Reshaping an antibody against a PilZ domain

The target, a PilZ domain-containing protein from Desulfoluna: MEKRKHARFNSTNLLSYACVNAENTVVQQGMGKTLDVSEGGILLETHVPIDPSHRVQLDIGFRDDVVEMTGDVAYTRTGETGRSESGIRFGEHSEKDHEVLLKFIEGFQKV

The starting antibody Fv: VH: EVQLVESGGGLVQPGGSLRLSCAASGFTVSDYWMHWVRQAPGKGLEWVASIYTSDGRTSYADSVKGRFTISADTSKNTAYLQMNSLRAEDTAVYYCARDMGDVFYIALDYWGQGTLVTVSS VL: DIQMTQSPSSLSASVGDRVTITCRASQSISNEVAWYQQKPGKAPKLLIYSTSTLQSGVPSRFSGSRSGTDFTLTISSLQPEDFATYYCQQGYYSGNLRLTFGQGTKVEIK

The site lies mainly on the target's strand residues Gly41, Ile42, Asp72 to Thr76 and Gly87 to Arg89, with loop residues Glu39, Gly40, Pro52 and Glu92 around them. Antibody residues are marked HC (heavy chain) or LC (light chain), and unmarked ones are the target's. Numbering runs sequentially along each chain. Every structure and outcome here is computed, with no experiment behind it. Each variant is made from, and compared with, the leading design so far, the incumbent.

1. What do HC Y52I, T58I and V103I together do to affinity? They are predicted to lower it. In CDR-H2, HC Tyr52 rests on Tyr75 and hydrogen-bonds to the Thr76 backbone, while HC Thr58 makes no lasting contact. In CDR-H3, HC Val103 lies against Gly87. Isoleucine cannot supply that hydrogen bond and may crowd Gly87, but the variant has no reliable pose, and no single swap can be blamed.

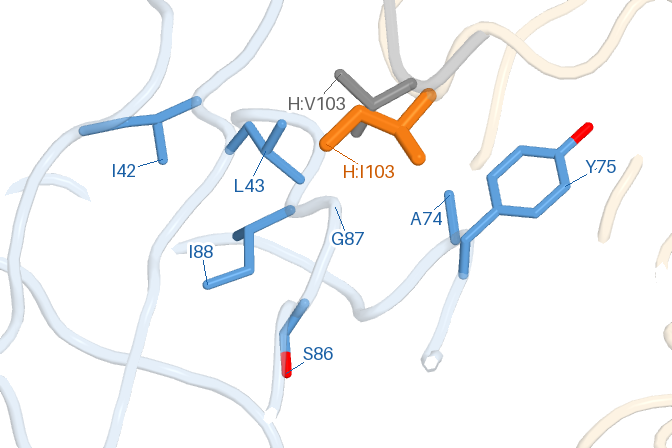
HC V103I overlaid on the incumbent's pose near Ile42, Tyr75 and Gly87, with the old side chain gray, the new one orange and target residues blue. Only one of the repeated predictions is pictured each time, with dashes for its possible hydrogen bonds; some don't hold up in repeat predictions, and the text doesn't count them.

2. Does LC Y93F raise, lower or preserve binding? It raises predicted binding, and becomes the incumbent. Either ring at this CDR-L3 position lies against Asp72, Ala74 and Arg89, so the contacts do not explain the gain. Perhaps the hydroxyl gives up water without finding a partner.

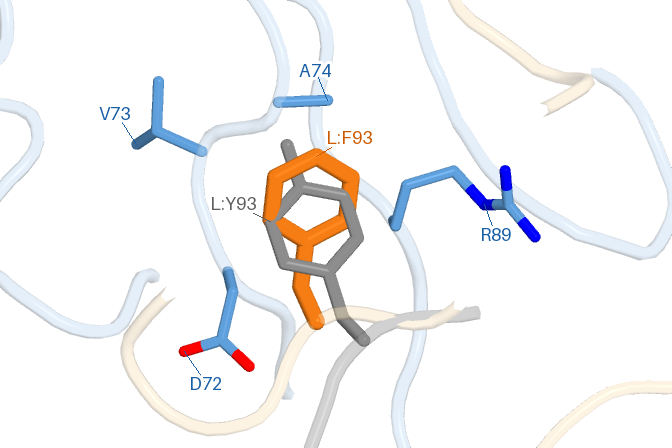
LC Y93F beside Asp72, Ala74 and Arg89.

3. How does HC D55E compare with the incumbent? It probably underperforms by a wide margin. HC Asp55, in CDR-H2, sits against Pro52, and with glutamate no dependable pose emerges. The charge is unchanged, so the extra length may be what fits poorly.

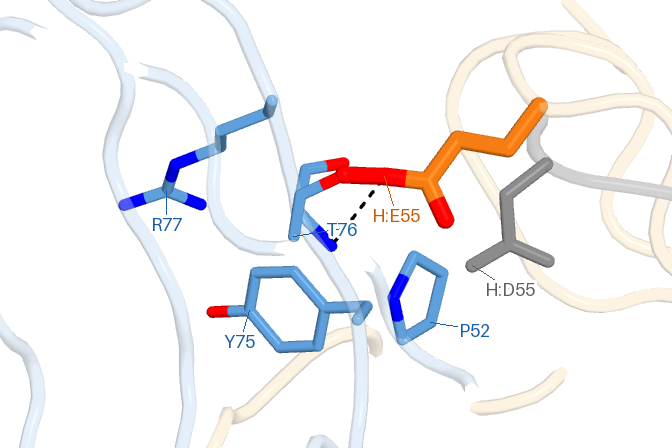
HC D55E near Pro52, Thr76 and Arg77.

4. What does HC D55S do to affinity? It lowers it sharply in the prediction. The small, neutral serine also leaves the pose uncertain. Taken with glutamate, this suggests that the spot beside Pro52 suits aspartate's combination of short reach and charge.

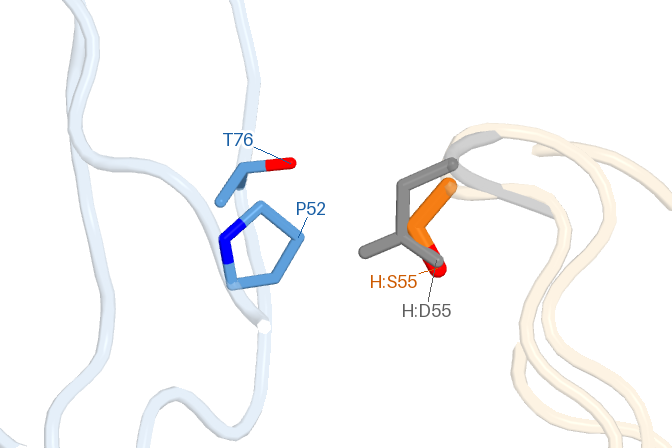
HC D55S overlaid on the incumbent's pose, with Pro52 and Thr76.

5. Do HC D99G, HC G101Q and LC Q27N raise, lower or preserve binding? They greatly lower predicted binding. HC Asp99 in CDR-H3 hydrogen-bonds to Tyr75, which HC Gly101 only grazes, and LC Gln27 in CDR-L1 brushes Glu92. The variant finds no convincing pose. Losing the carboxylate is a plausible cause, though the swaps cannot be separated.

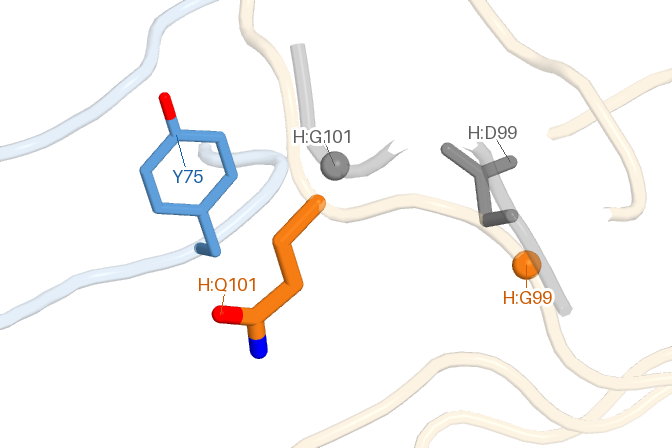
HC G101Q and D99G beside Tyr75.

6. How does LC E32R fare against the incumbent? It probably underperforms. LC Glu32, in CDR-L1, forms a salt bridge with Arg89 in the starting design, but only skims Gly40 and Arg89 in the incumbent. Arginine yields no settled pose, plausibly because it brings one positive charge up against another.

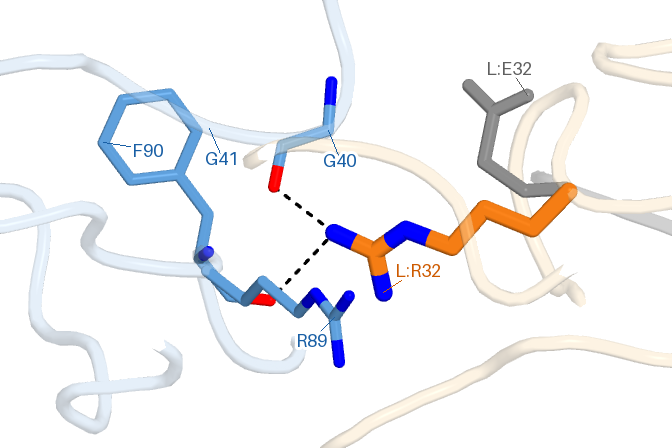
LC E32R near Gly40 and Arg89.

7. What does LC F93S do to affinity? Predicted affinity falls steeply. Serine is too small to replace the ring's packing on Asp72, Ala74 and Arg89, which may be why the antibody can no longer be placed with confidence.

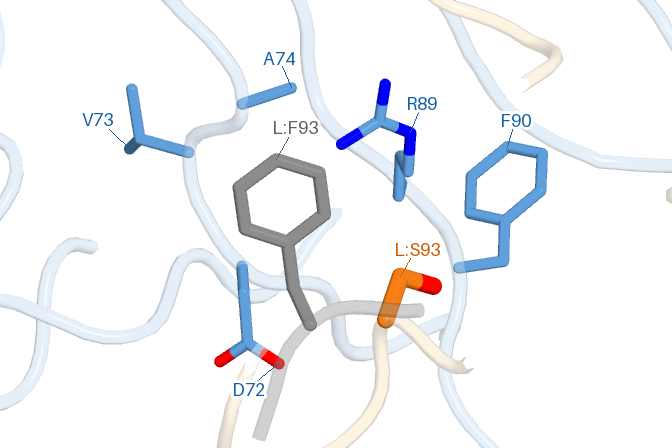
LC F93S beside Asp72, Ala74 and Arg89.

8. Does LC E32D raise, lower or preserve binding? It raises modelled binding, and takes over as incumbent. Where glutamate only skims Arg89, aspartate forms a salt bridge. The shorter, less flexible side chain seems to hold the negative charge in a better place.

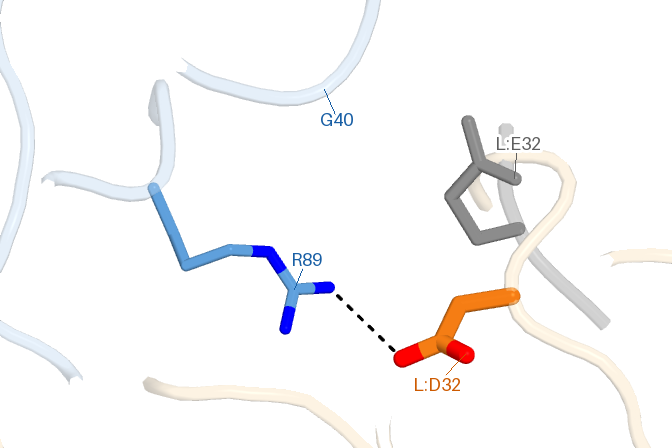
LC E32D with Gly40 and Arg89.

9. How do HC Y52A, HC R57N and LC F93G measure up to the incumbent? They probably fall far short. The swaps remove the ring on Tyr75, the CDR-H2 arginine that rests on Pro52 and hydrogen-bonds to the Val73 and Ala74 backbone, and the ring over Asp72, Ala74 and Arg89. No trustworthy pose remains, and any of these losses could be responsible.

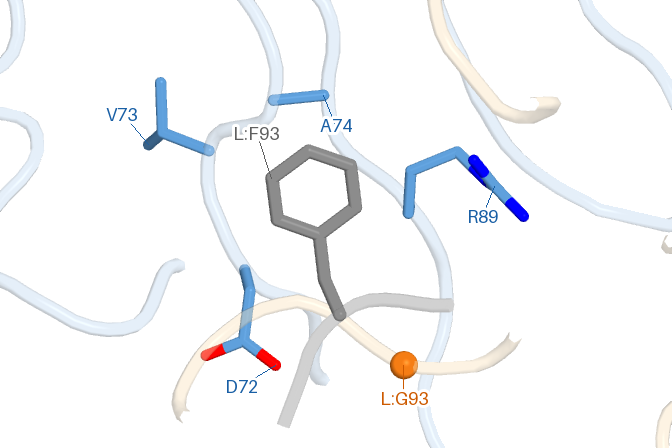
LC F93G overlaid on the incumbent's pose, with Asp72, Ala74 and Arg89.

10. What does HC Y105F do to affinity? It is predicted to lower it severely, and the pose becomes uncertain. HC Tyr105, in CDR-H3, makes only glancing contact with Arg89, so the contacts do not explain why losing a hydroxyl costs so much here.

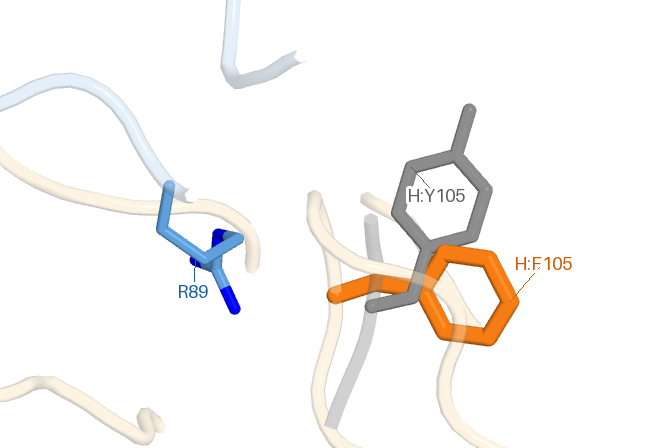
HC Y105F overlaid on the incumbent's pose, with Arg89.

11. Does HC Y52M raise, lower or preserve binding? It raises predicted binding, giving a new incumbent. Methionine keeps the packing on Tyr75 but gives up the hydrogen bond to Thr76, and the LC Gly91 backbone gains one to Arg89. A flexible, unbranched side chain may let the antibody settle better. The Thr76 bond looks dispensable, so its loss alone is unlikely to explain variants 1 and 9.

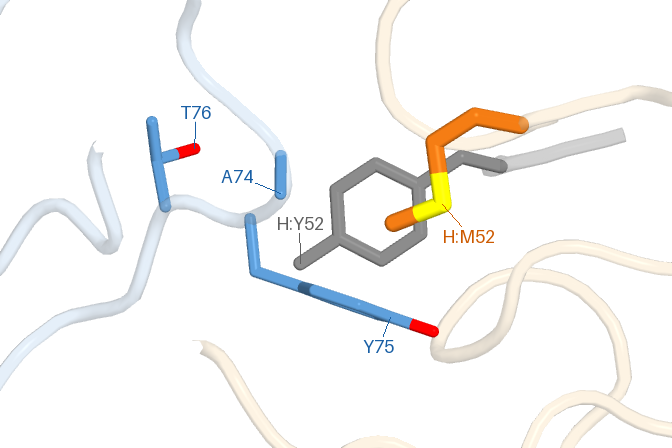
HC Y52M beside Ala74, Tyr75 and Thr76.

12. How does HC F104G compare with the incumbent? It probably underperforms. HC Phe104, in CDR-H3, covers His6, Asp36 to Ser38, Gly41 and Ile42, and its backbone hydrogen-bonds to Arg89. Glycine merely grazes Gly40, Gly41 and Arg89, and the pose shifts. HC Ser54 gains a hydrogen bond to the Thr76 backbone and HC Val103 reaches Gly41, but HC Trp33 loses its packing on Tyr75 and HC Asp99 its bond to it. Those losses may matter as much as the missing ring.

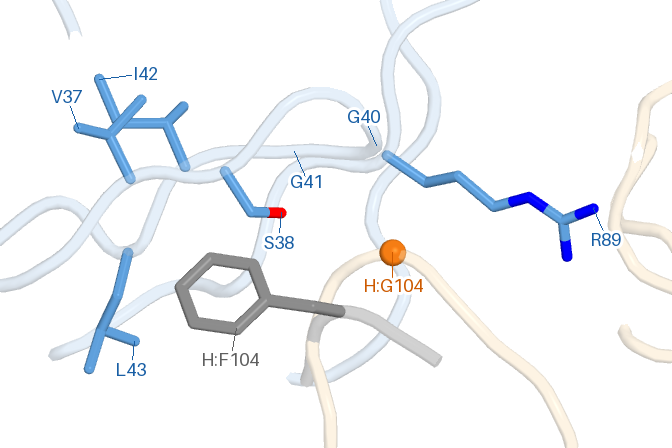
HC F104G near Val37, Ser38, Gly41, Ile42 and Arg89.

13. What do HC G101L, LC D32E and LC F93Y do to affinity? They are expected to lower it greatly. HC Gly101, at the fringe of Tyr75, gains bulk, while the LC swaps reverse two earlier gains: the aspartate paired with Arg89 and the phenylalanine over Ala74. With no reliable pose, the blame cannot be divided.

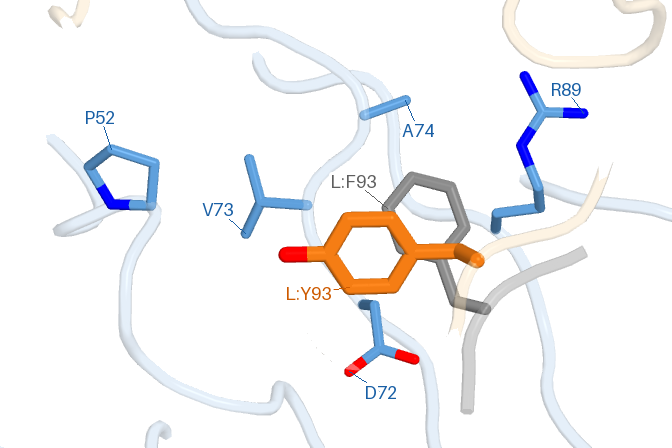
LC F93Y with Asp72, Ala74 and Arg89.

14. Does LC S30G raise, lower or preserve binding? It lowers predicted binding. LC Ser30, in CDR-L1, lightly touches Glu39 and Arg89. Glycine makes no lasting contact, and HC Val103 loses its packing on Tyr75. Glycine may loosen the loop that carries LC Asp32.

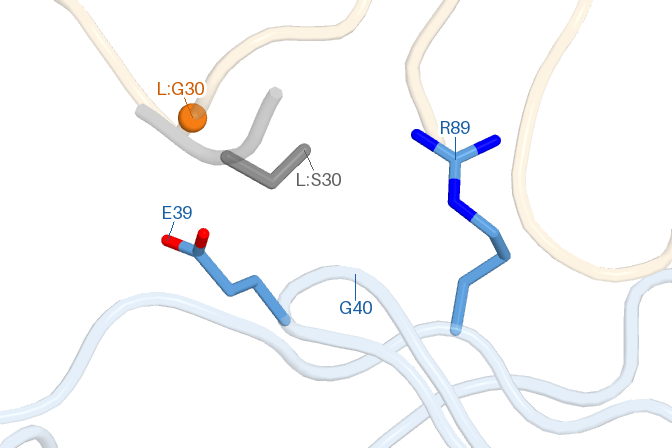
LC S30G near Glu39, Gly40 and Arg89.

15. How does LC F93S fare against the present incumbent? It probably underperforms badly. This time there is a pose to read: serine just reaches Asp72 and loses Ala74 and Arg89. HC Val103 comes off Tyr75, and LC Gly91 loses its bond to Arg89. HC Arg57 gains a hydrogen bond to the Pro52 backbone, while Arg89 gains a salt bridge with HC Asp99 and a bond to the HC Asp102 backbone. These polar contacts apparently cannot replace the ring.

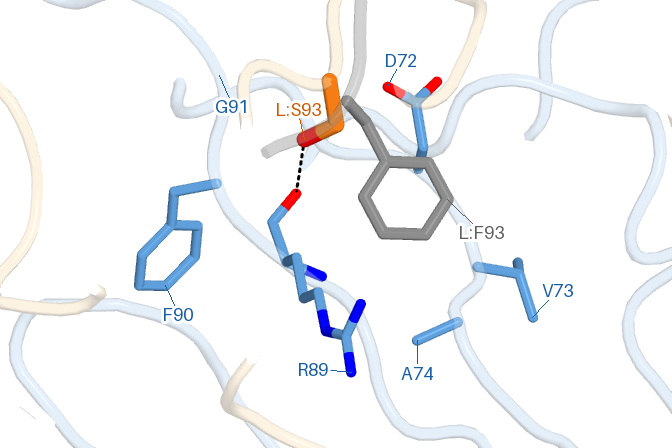
LC F93S with Asp72, Val73, Ala74 and Arg89.

16. What do HC D102S, Y105F and I106T do to affinity? They raise it in the prediction, and the variant becomes the incumbent. Beforehand, these CDR-H3 residues only brush the target: HC Asp102 at Tyr75, HC Tyr105 at Ser38 and Arg89, and HC Ile106 at Arg89. Now Arg89 hydrogen-bonds to HC Thr106 and to the backbones of HC Ser102, Val103 and Phe105, while losing its bonds to HC Phe104 and LC Gly91. The loop seems to reorganize around the arginine, a rich hydrogen-bond donor. No swap earns the credit alone, and HC Y105F, harmful in variant 10, is evidently acceptable in this setting.

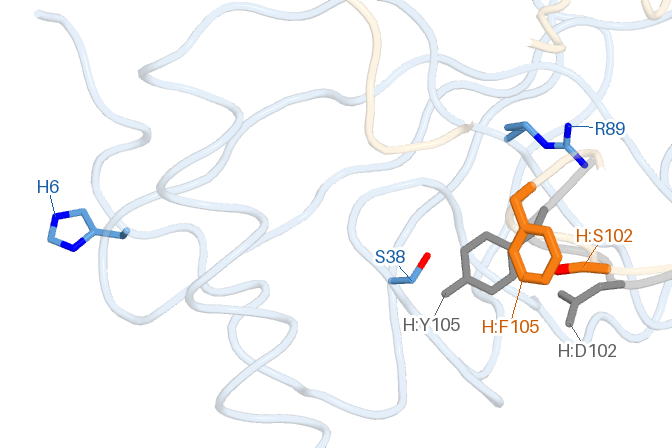
HC Y105F and D102S with His6, Ser38 and Arg89.

17. Do HC T53S, M100I and F104G raise, lower or preserve binding? They raise predicted binding, and are kept. HC positions 53, in CDR-H2, and 100, in CDR-H3, have no steady target contact before or after. Glycine again trades the ring's packing on Asp36 to Ser38, Gly41 and Ile42 for glancing contacts, but HC Val103 gains Gly41 and Ile88. Unlike in variant 12, the hold on Tyr75 survives. The rebuilt loop may now tolerate glycine, or the accompanying swaps may compensate.

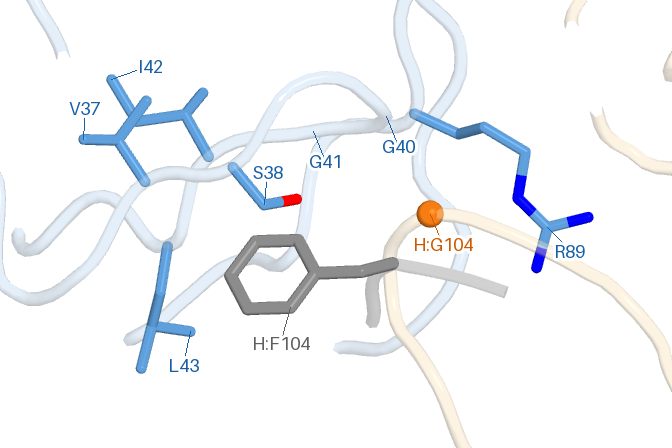
HC F104G beside Ser38, Gly40, Gly41, Ile42 and Arg89.

Variant 17 is the best design overall, with a confidently modelled interface and far better predicted binding than the start. It carries HC Y52M, T53S, M100I, D102S, F104G, Y105F and I106T, with LC E32D and Y93F.

Its sequence: VH: EVQLVESGGGLVQPGGSLRLSCAASGFTVSDYWMHWVRQAPGKGLEWVASIMSSDGRTSYADSVKGRFTISADTSKNTAYLQMNSLRAEDTAVYYCARDIGSVGFTALDYWGQGTLVTVSS VL: DIQMTQSPSSLSASVGDRVTITCRASQSISNDVAWYQQKPGKAPKLLIYSTSTLQSGVPSRFSGSRSGTDFTLTISSLQPEDFATYYCQQGYFSGNLRLTFGQGTKVEIK

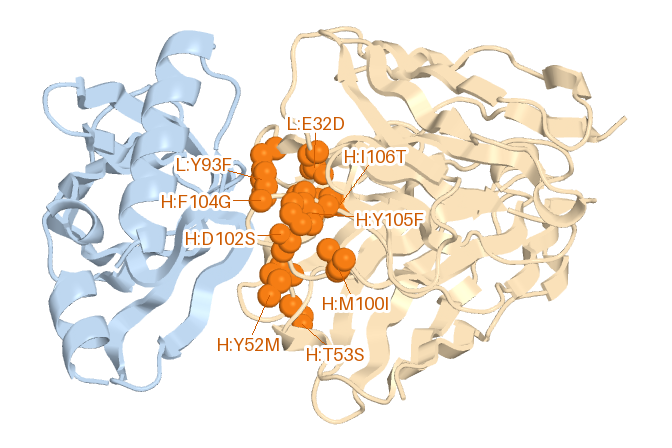
The final complex, with the target pale blue, the antibody pale orange and side chains that differ from the start as orange spheres.

What, then, does this target want? The predictions favor surrounding Arg89 with a short acid at LC 32 and hydrogen-bond partners from HC Thr106 and the CDR-H3 backbone. They favor an aromatic ring without a hydroxyl at LC 93, over Asp72, Ala74 and Arg89. Tyr75 is held by HC Trp33, a flexible nonpolar methionine at HC 52 and a hydrogen bond from HC Asp99. HC Asp55 and Arg57 meet Pro52, while HC Arg57 and Trp33 bond to the exposed strand backbone. HC Val103 lies over Gly41, Gly87 and Ile88, and LC Ser28 hydrogen-bonds to Glu92.

The predictions disfavor a positive charge at LC 32, a small residue at LC 93, glycine at LC 30, and glutamate or serine at HC 55. HC 104 and 105 depend on context: swaps that hurt there alone are acceptable alongside other changes, so CDR-H3 is best judged as a whole loop.